# Substitutions in a minibinder against a Bacteroidia ADP-ribosylglycohydrolase

The target was an ADP-ribosylglycohydrolase from Bacteroidia.

Target sequence: MRGAIVGDILGSAFINSPQVTNNFQLLKPFSAYTDDTVLTISTADAILKNISYKDSIKEWTKKYPKAGYQSAFLEWALGNNPKEVYKSNGDGAARRVSPIGFAADSIEYAMIEAEKATIITHPTESKVKASQAYCGAIYLAKTGHKKTEIRDFLYKELGYQLPEKLSKDCAIKLNKRYESPVPCAIMAVLVAHNFEEAIRNAIWLDGPRNTISSIAGAVAQAYYKHIPKSIIRKSLSRLAPDLELVLSDFEDRYCDTIINNTKEEIKFNFH

Starting binder sequence: MKITVTKKELEEHRDEFDERLRSKFEENFGKDEDRFNRVKEVIDDGIEEFIESTDDLNGGLTIEVK

The predicted pose of the binder on its target:
């Protein structure tokens, strides 16, 4: 799930950009984690501690109340709203559920737990389906399934039909059709060749760039199993210490990602 | 494959170096996007370590790929 946090941080600098051209600089001076990261960490911590997703969301939101939440969400999470269930039509719970896909030992577990984590705030069928697609794609990627098998899962189980080519307006068209940024974010990975390319594809798309990049980052981490050390160092240096601690503990337990050199023989001489 | 670059070039002309790197890679190994992307990730890490290791703009980095 480290890739989700990298994607949120890198994508955050592009949230308000009207258009992104080729060959852009990934890390901006104002790149920062958002509520997407805090909520992702809350899901990871819930799994680590075997506590409810709801309780963990409220606990972590209280610790980081200024991370960029919608005001109604913040009121609910801080306990200022007597409602037991917060219901939203926004971009959804999917942005926080990536740890479920990494922790899953079966596709059935991924699908069941994705629904549980989603219905706390987004009980609609389209939002549940999006979270199940995200967690299912992570599970299939981490267990060595090919991109064609991931496409088959998305179509056969969830009804997501993805185009073969990525286009600038792909996110807008898919988001309208499926009511979620998840399908286009997964597609950004399916057409990529490595982790960095997947993130660049996600930022290049029109749409909610930090969210698209967070989702793509998690799926790319699961699929490519390798994240460049420079990307990790440049992005994750922005995390607060207790967020980083949960990330580290979760990654150690549930992730086999390599944060080192390629297997190619590459030598550096400094002179 | 060998390629050499100075700290000054990396800080002032990075896009031109990246193009030279791809061209040199393709000359030695052919067009292999997956392999190039894996190699590029490692090279970018090594470049950052080199840049942080010195203040000398005339300092050089030689990269060898087999």
């Amino acid at each position: 799930m480290r890739g989700a946090i990298v994607g949120d941080i890198l994508g955050s600098a592009f949230i308000n950009s009207p258009q992104v051209t080729n060959n852009f600089q990934l890390l901006k001076p104002f790149s920062a984690y958002t509520d997407d990261t805090v909520l992702t960490i809350s899901t990871a911590d819930a799994i680590l501690k075997n506590i409810s997703y709801k309780d963990s969301i409220k606990e972590w939101t209280k610790k980081y109340p200024k991370a960029g939440y919608q005001s109604a969400f913040l009121e609910w999470a801080l306990g200022n709203n007597p409602k037991e269930v917060y219901k939203s039509n926004g971009d959804g719970a999917a942005r926080r559920v990536s740890p479920i896909g990494f922790a899953a030992d079966s596709i059935e577990y991924a699908m069941i737990e994705a629904e549980k984590a989603t219905i706390i705030t987004h009980p609609t069928e389209s939002k549940v389906k999006a979270s199940q697609a995200y967690c299912g794609a992570i599970y299939l990627a981490k267990t060595g399934h090919k991109k064609t098998e991931i496409r088959d899962f998305l179509y056969k189980e969830l009804g997501y039909q993805l185009p073969e080519k990525l286009s600038k307006d792909c996110a807008i068209k898919l988001n309208k059709r499926y009511e979620s940024p998840v399908p286009c974010a997964i597609m950004a990975v399916l057409v990529a060749h490595n982790f960095e390319e997947a993130i660049r594809n996600a930022i290049w798309l029109d749409g909610p760039r930090n969210t698209i990049s967070s989702i793509a980052g998690a799926v790319a981490q699961a699929y490519y199993k390798h994240i460049p050390k420079s990307i990790i160092r440049k992005s994750l240096s922005r995390l607060a210490p207790d967020l980083e601690l949960v990330l580290s503990d979760f990654e150690d337990r549930y992730c086999d990602t390599i944060i080192n050199n390629t297997k190619e023989e590459i030598k550096f001489n400094f002179h | 494959m060998k390629i050499t670059v100075t700290k000054k070039e990396l800080e002032e002309h990075r896009d031109e170096f990246d193009e030279r790197l791809r061209s040199k890679f393709e000359e030695n190994f052919g067009k292999d996007e997956d392999r190039f992307n894996r190699v590029k990730e490692v090279i970018d890490d090594g470049i950052e370590e080199f840049i942080e290791s010195t203040d000398d703009l005339n300092g050089g980095l030689t990269i060898e790929v087999k």

All structures and effects on binding were computed rather than measured, and are at best reasonable estimates.

1. The first variant, E41N/S53R, altered the binder's third helix, where E41 hydrogen-bonded to target H226 and S53 lay against target F270. Predicted binding showed essentially no change, and the starting sequence remained the working design. N41 still touched H226 without the hydrogen bond, R53 still met F270, and binder E52 gained a salt bridge to target R233. The gains and losses may have cancelled.

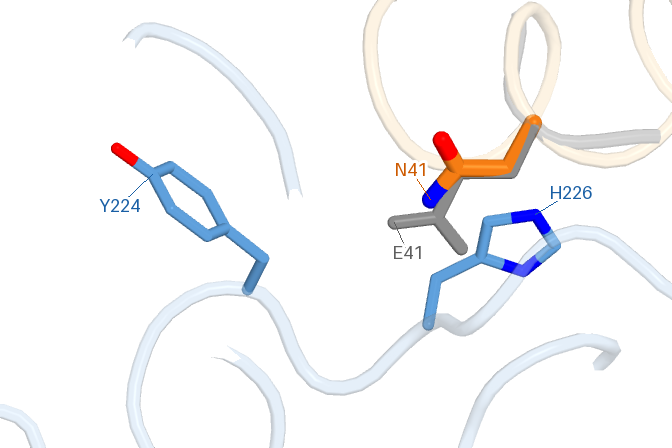
E41N near target Y224 and H226, with the old binder laid onto the new pose, the old side chain gray, the new one orange and target residues blue. Each close-up shows one of several predicted models, with close polar atoms joined by dashes; a bond that most other predictions lack is treated as absent in the text.

2. E41S/G46A shortened the same partner of target H226 and added a methyl group at G46, which grazed target F268 and F270. The binder's predicted hold loosened. No reliable pose emerged, so lost reach at position 41 could not be distinguished from crowding at position 46.

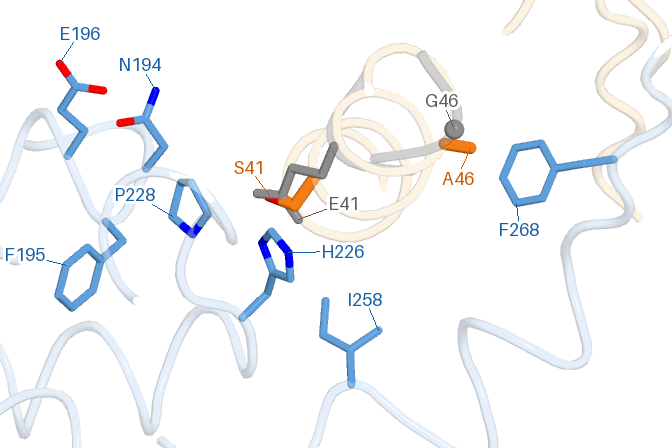
E41S/G46A amid target residues including H226, P228 and F268.

3. In N37D/K66V, the original N37 lightly touched target H193 and N194, while the terminal K66 made a backbone hydrogen bond to target E265. The pair was a heavy loser for predicted binding. The complex could not be modelled with confidence, and because valine can form the same backbone bond, the old contacts offered no clear explanation.

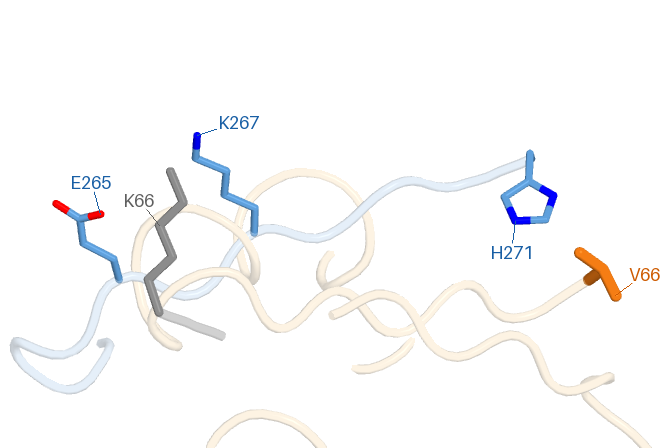
K66V laid onto the earlier pose, beside target E265, K267 and H271.

4. E33D/F50V shortened E33, at the fringe of target H193, and removed the ring of F50, which rested on target F270. Recognition of the target was expected to deteriorate. The pose was uncertain, but loss of packing between the two aromatic rings was a plausible cause.

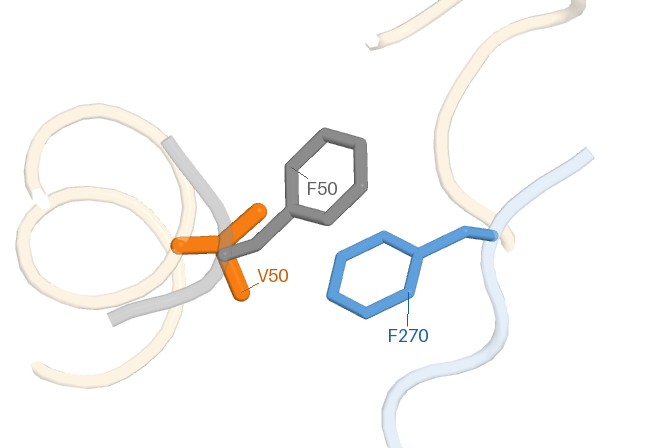
F50V beside target F270.

5. F50Y/S53D changed two helix residues that both contacted target F270. The computed change in binding was a decrease, with no dependable pose. Although tyrosine kept the ring, a hydroxyl and a carboxylate may have been too polar for this hydrophobic patch.

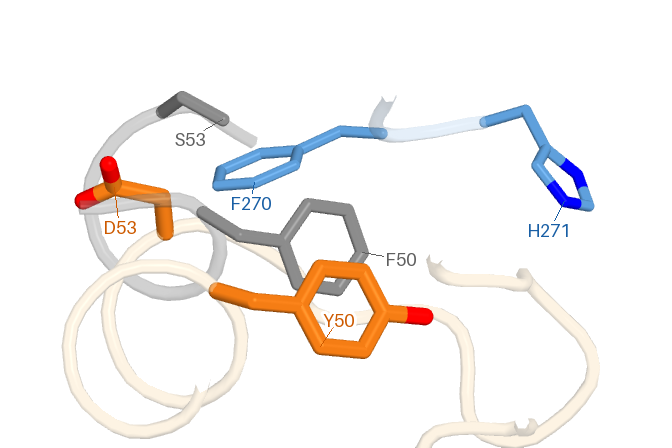
F50Y/S53D beside target F270 and H271.

6. R38M/L61G removed both the charge that paired R38 with target E264 and the strand side chain that covered target F268 and F270. The modelled hold on the target loosened sharply. No pose was trustworthy, though a lost salt bridge, lost hydrophobic cover and a more flexible strand could each have contributed.

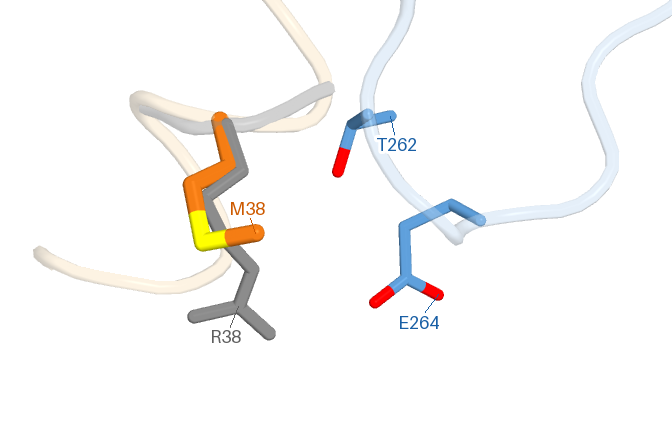
R38M laid onto the earlier pose, near target T262 and E264.

7. V42I/E48Q enlarged V42, which sat against target T262, I266 and F268, and neutralized E48, the salt-bridge partner of target K234. The variant was roughly neutral for predicted binding and was not retained. I42 met target E264, I266 and F268, whereas Q48 had no lasting contact. Extra packing may have offset the missing bridge, or neither mattered much.

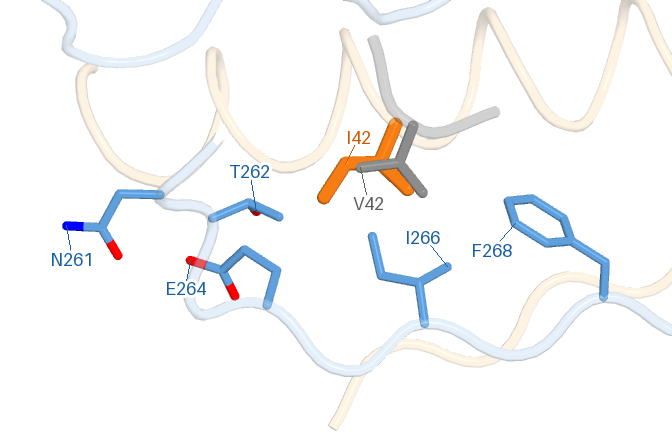
V42I among target N261, T262, E264, I266 and F268.

8. V42R/F50L placed a charge in that same largely hydrophobic site and replaced the ring facing target F270 with leucine. Recognition was predicted to worsen, and the binder could not be placed reliably. Burying arginine is generally costly, and leucine may have been an inadequate replacement for phenylalanine.

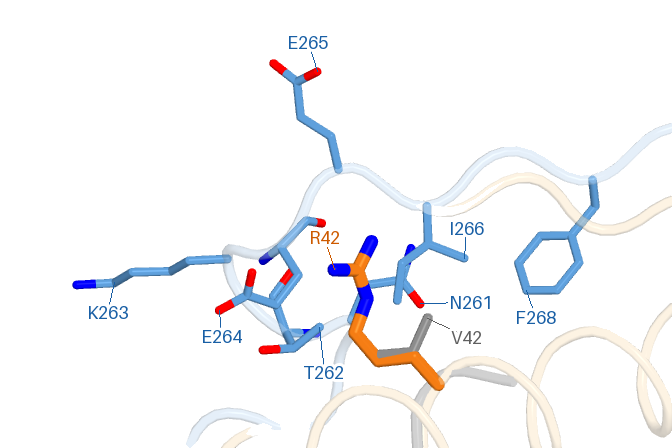
V42R laid onto the earlier pose, near target residues including T262, I266 and F268.

9. R38P/E64R replaced the helix residue bridged to target E264 and a binder strand residue whose backbone paired with target K267. Computed binding decreased, and no convincing pose was found. Proline probably disturbed the helix, while arginine may have been repelled by K267.

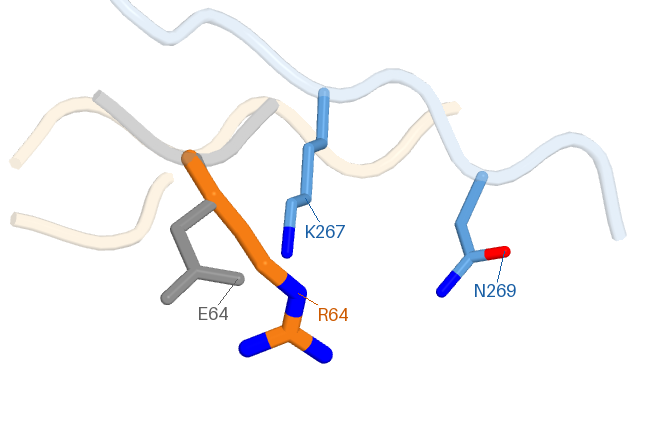
E64R laid onto the earlier pose, beside target K267 and N269.

10. R35H/E48Q altered two salt-bridging residues, R35 facing target E264 and E48 facing target K234. The predicted hold was about the same, so the working design stood. In a shifted pose, H35 hydrogen-bonded to E264 and Q48 again lacked a steady partner, suggesting that neither bridge was essential.

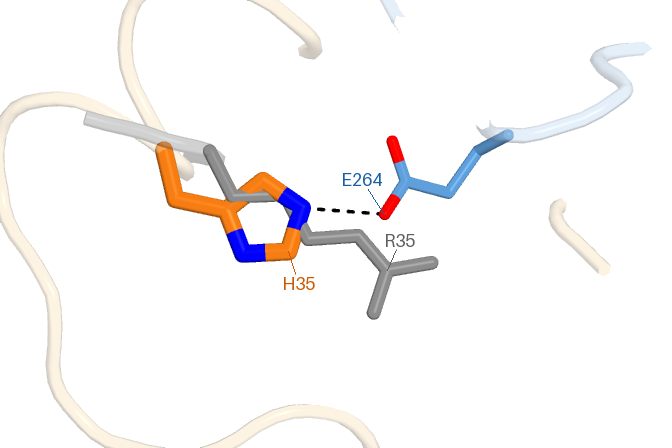
R35H beside target E264, with the old binder laid onto the new pose.

11. N37G/L57P removed the helix side chain that skimmed target H193 and N194, and put proline at a loop position with no persistent target contact. The pair was a decisive winner for predicted binding and became the working design. G37 made a backbone hydrogen bond to N194, and binder E41 now bonded to the backbone of target F195 and E196. Glycine may have let the helix approach more closely, although proline could also have helped by stiffening the loop.

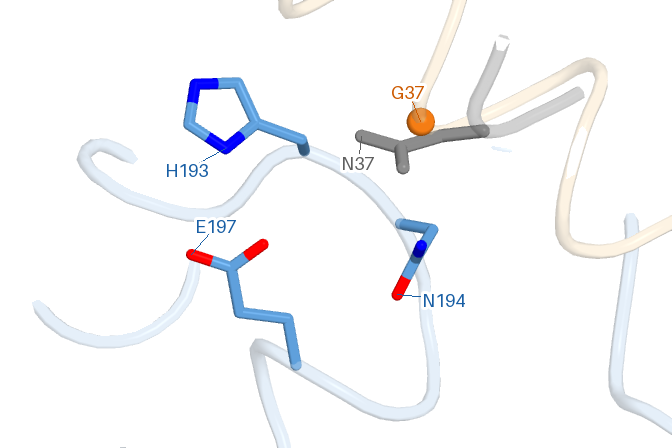
N37G beside target H193, N194 and E197.

12. V42I/G59A added a carbon to V42, now against target H226 and I266, and another to loop residue G59, which brushed target H271. Recognition was predicted to improve, and both substitutions were carried forward. I42 additionally reached target T262 and F268, while A59 remained peripheral. Binder D34 gained contacts with target K147, H193 and Y223, although the G37 bond and the bridges to target E264 were lost. Fuller packing plausibly helped, but V42I was never tested alone.

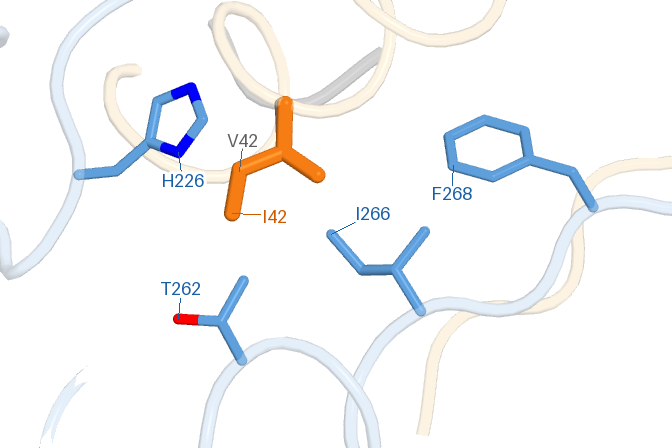
V42I among target H226, T262, I266 and F268.

13. R38H/E49Q changed R38, which now lay on target Y224 and paired with target E265, and E49, which touched target F270. Computed binding fell steeply. The pose shifted, H38 had no stable partner, Q49 scarcely reached F270, and binder D34 lost its salt bridge to target K147. Histidine probably lacked the length and charge to stand in for arginine.

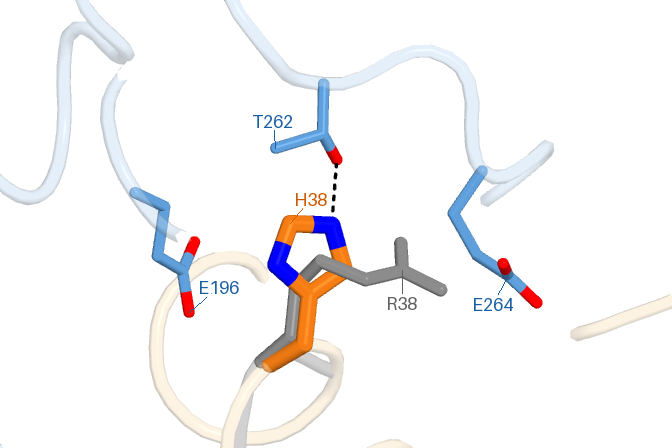
R38H near target E196, T262 and E264, with the old binder laid onto the new pose.

14. E64P/K66L replaced two residues whose backbones bonded to target K267 and E265, respectively. The predicted hold slackened greatly, leaving no credible pose. Proline lacks an amide hydrogen and fits poorly within a strand, so it may have broken the pairing between the chains.

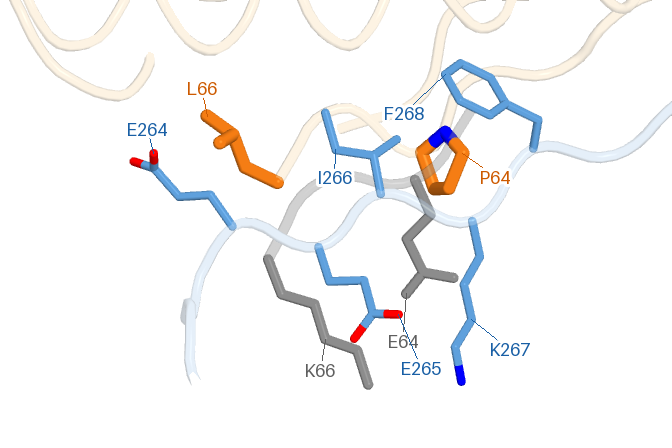
E64P/K66L alongside target E264 to F268.

15. I42L/E64K moved the branch point of I42, which nestled among target H226, T262, I266 and F268, and reversed the charge opposite target K267. The variant lost badly in predicted binding. L42 gave up T262 and F268 and touched target N261, K64 kept the backbone bond, and binder D34 lost packing. A poorer fit at position 42 and repulsion between the lysines were both possible causes.

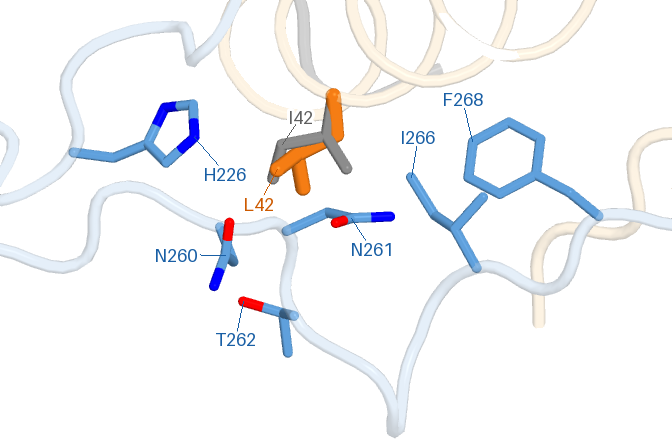
I42L among target residues including H226, N261, T262, I266 and F268.

16. G37Q/E64W added bulk at G37, which lay just within reach of target H193 and N194, and at the strand position paired with target K267. Recognition was expected to deteriorate severely. Q37 contacted both H193 and N194, and W64 retained the backbone pairing, but binder D34 lost contacts with target K147, H193 and Y223. The glutamine may have displaced that end of the helix.

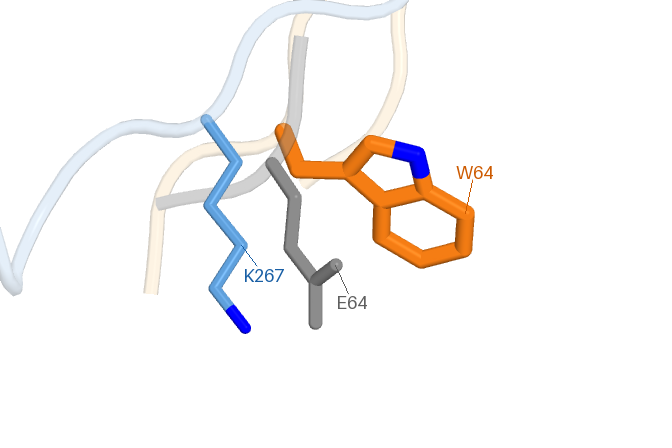
E64W beside target K267.

17. D45N/E64F removed two negative charges: D45 had hydrogen-bonded to target H226 and the backbone of target K229, and E64 lay opposite target K267. The computed change in binding was a large decrease. F64 kept the backbone bond and leaned on K267, but N45 made no steady contact and binder D34 again parted from target K147. The site around position 45 may favor a carboxylate as its hydrogen-bond acceptor.

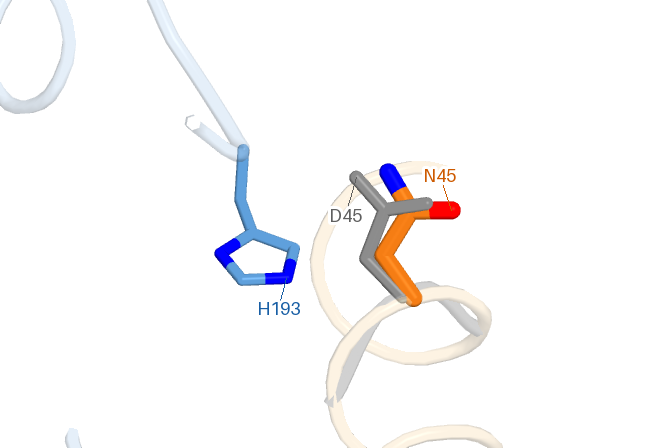
D45N with target H193 drawn and the old binder laid onto the new pose.

18. R38K/L61N kept a positive charge where R38 met target Y224 and E265, and put a polar residue where L61 covered target F268 and F270. The modelled hold weakened greatly. K38 found no consistent partner, and binder D34 lost contacts with target K147 and Y223. N61 stayed on both rings and bonded to the backbone of target N269, but its amide was probably a poor match for the aromatic surface.

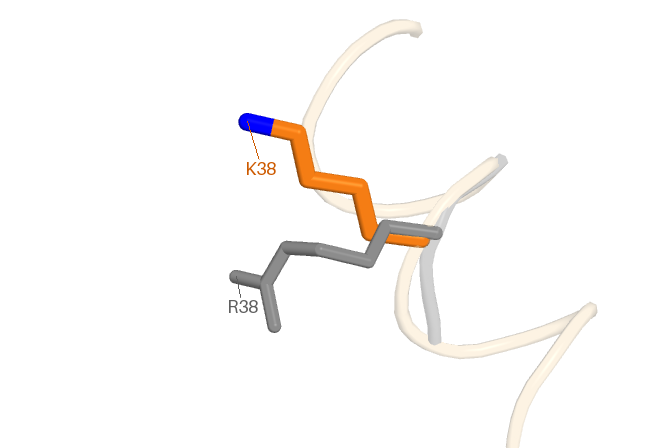
R38K with the old binder laid onto the new pose and no target residue close enough to be drawn.

The best design overall was variant 12, which carried N37G/V42I/L57P/G59A and was predicted to bind far better than the starting binder, with a confidently modelled interface.

Final binder sequence: MKITVTKKELEEHRDEFDERLRSKFEENFGKDEDRFGRVKEIIDDGIEEFIESTDDPNAGLTIEVK

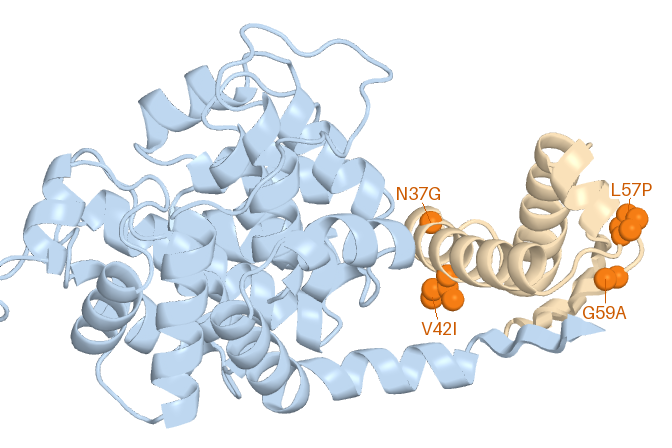
The whole final complex, with the target pale blue, the binder pale orange and the side chains that differ from the start as orange spheres.

Taken together, the predictions favored a binder that paired its backbone at positions 60, 62, 64 and 66 with the target's terminal strand region, and covered target I266, F268 and F270 with hydrophobic side chains. V39, I42, F50, L61, I63 and V65 supplied most of that cover. Along the binder's third helix, they favored glycine at 37, arginine at 38 to reach target Y224 and E265, and carboxylates at 34, 41 and 45. These acids engaged the target around K147, F195 and H226, respectively. The salt bridges made by binder R35 and E48 appeared more dispensable.

The predictions disfavored variants with proline in the contacting helix or strand, arginine or leucine at 42, a smaller or more polar residue at 50 or 61, or any tested replacement of R38, D45, E64 or K66. Loss of the D34 contacts repeatedly accompanied large predicted declines, even when new contacts formed elsewhere. Because every variant carried two substitutions, these preferences for individual positions remained inferences.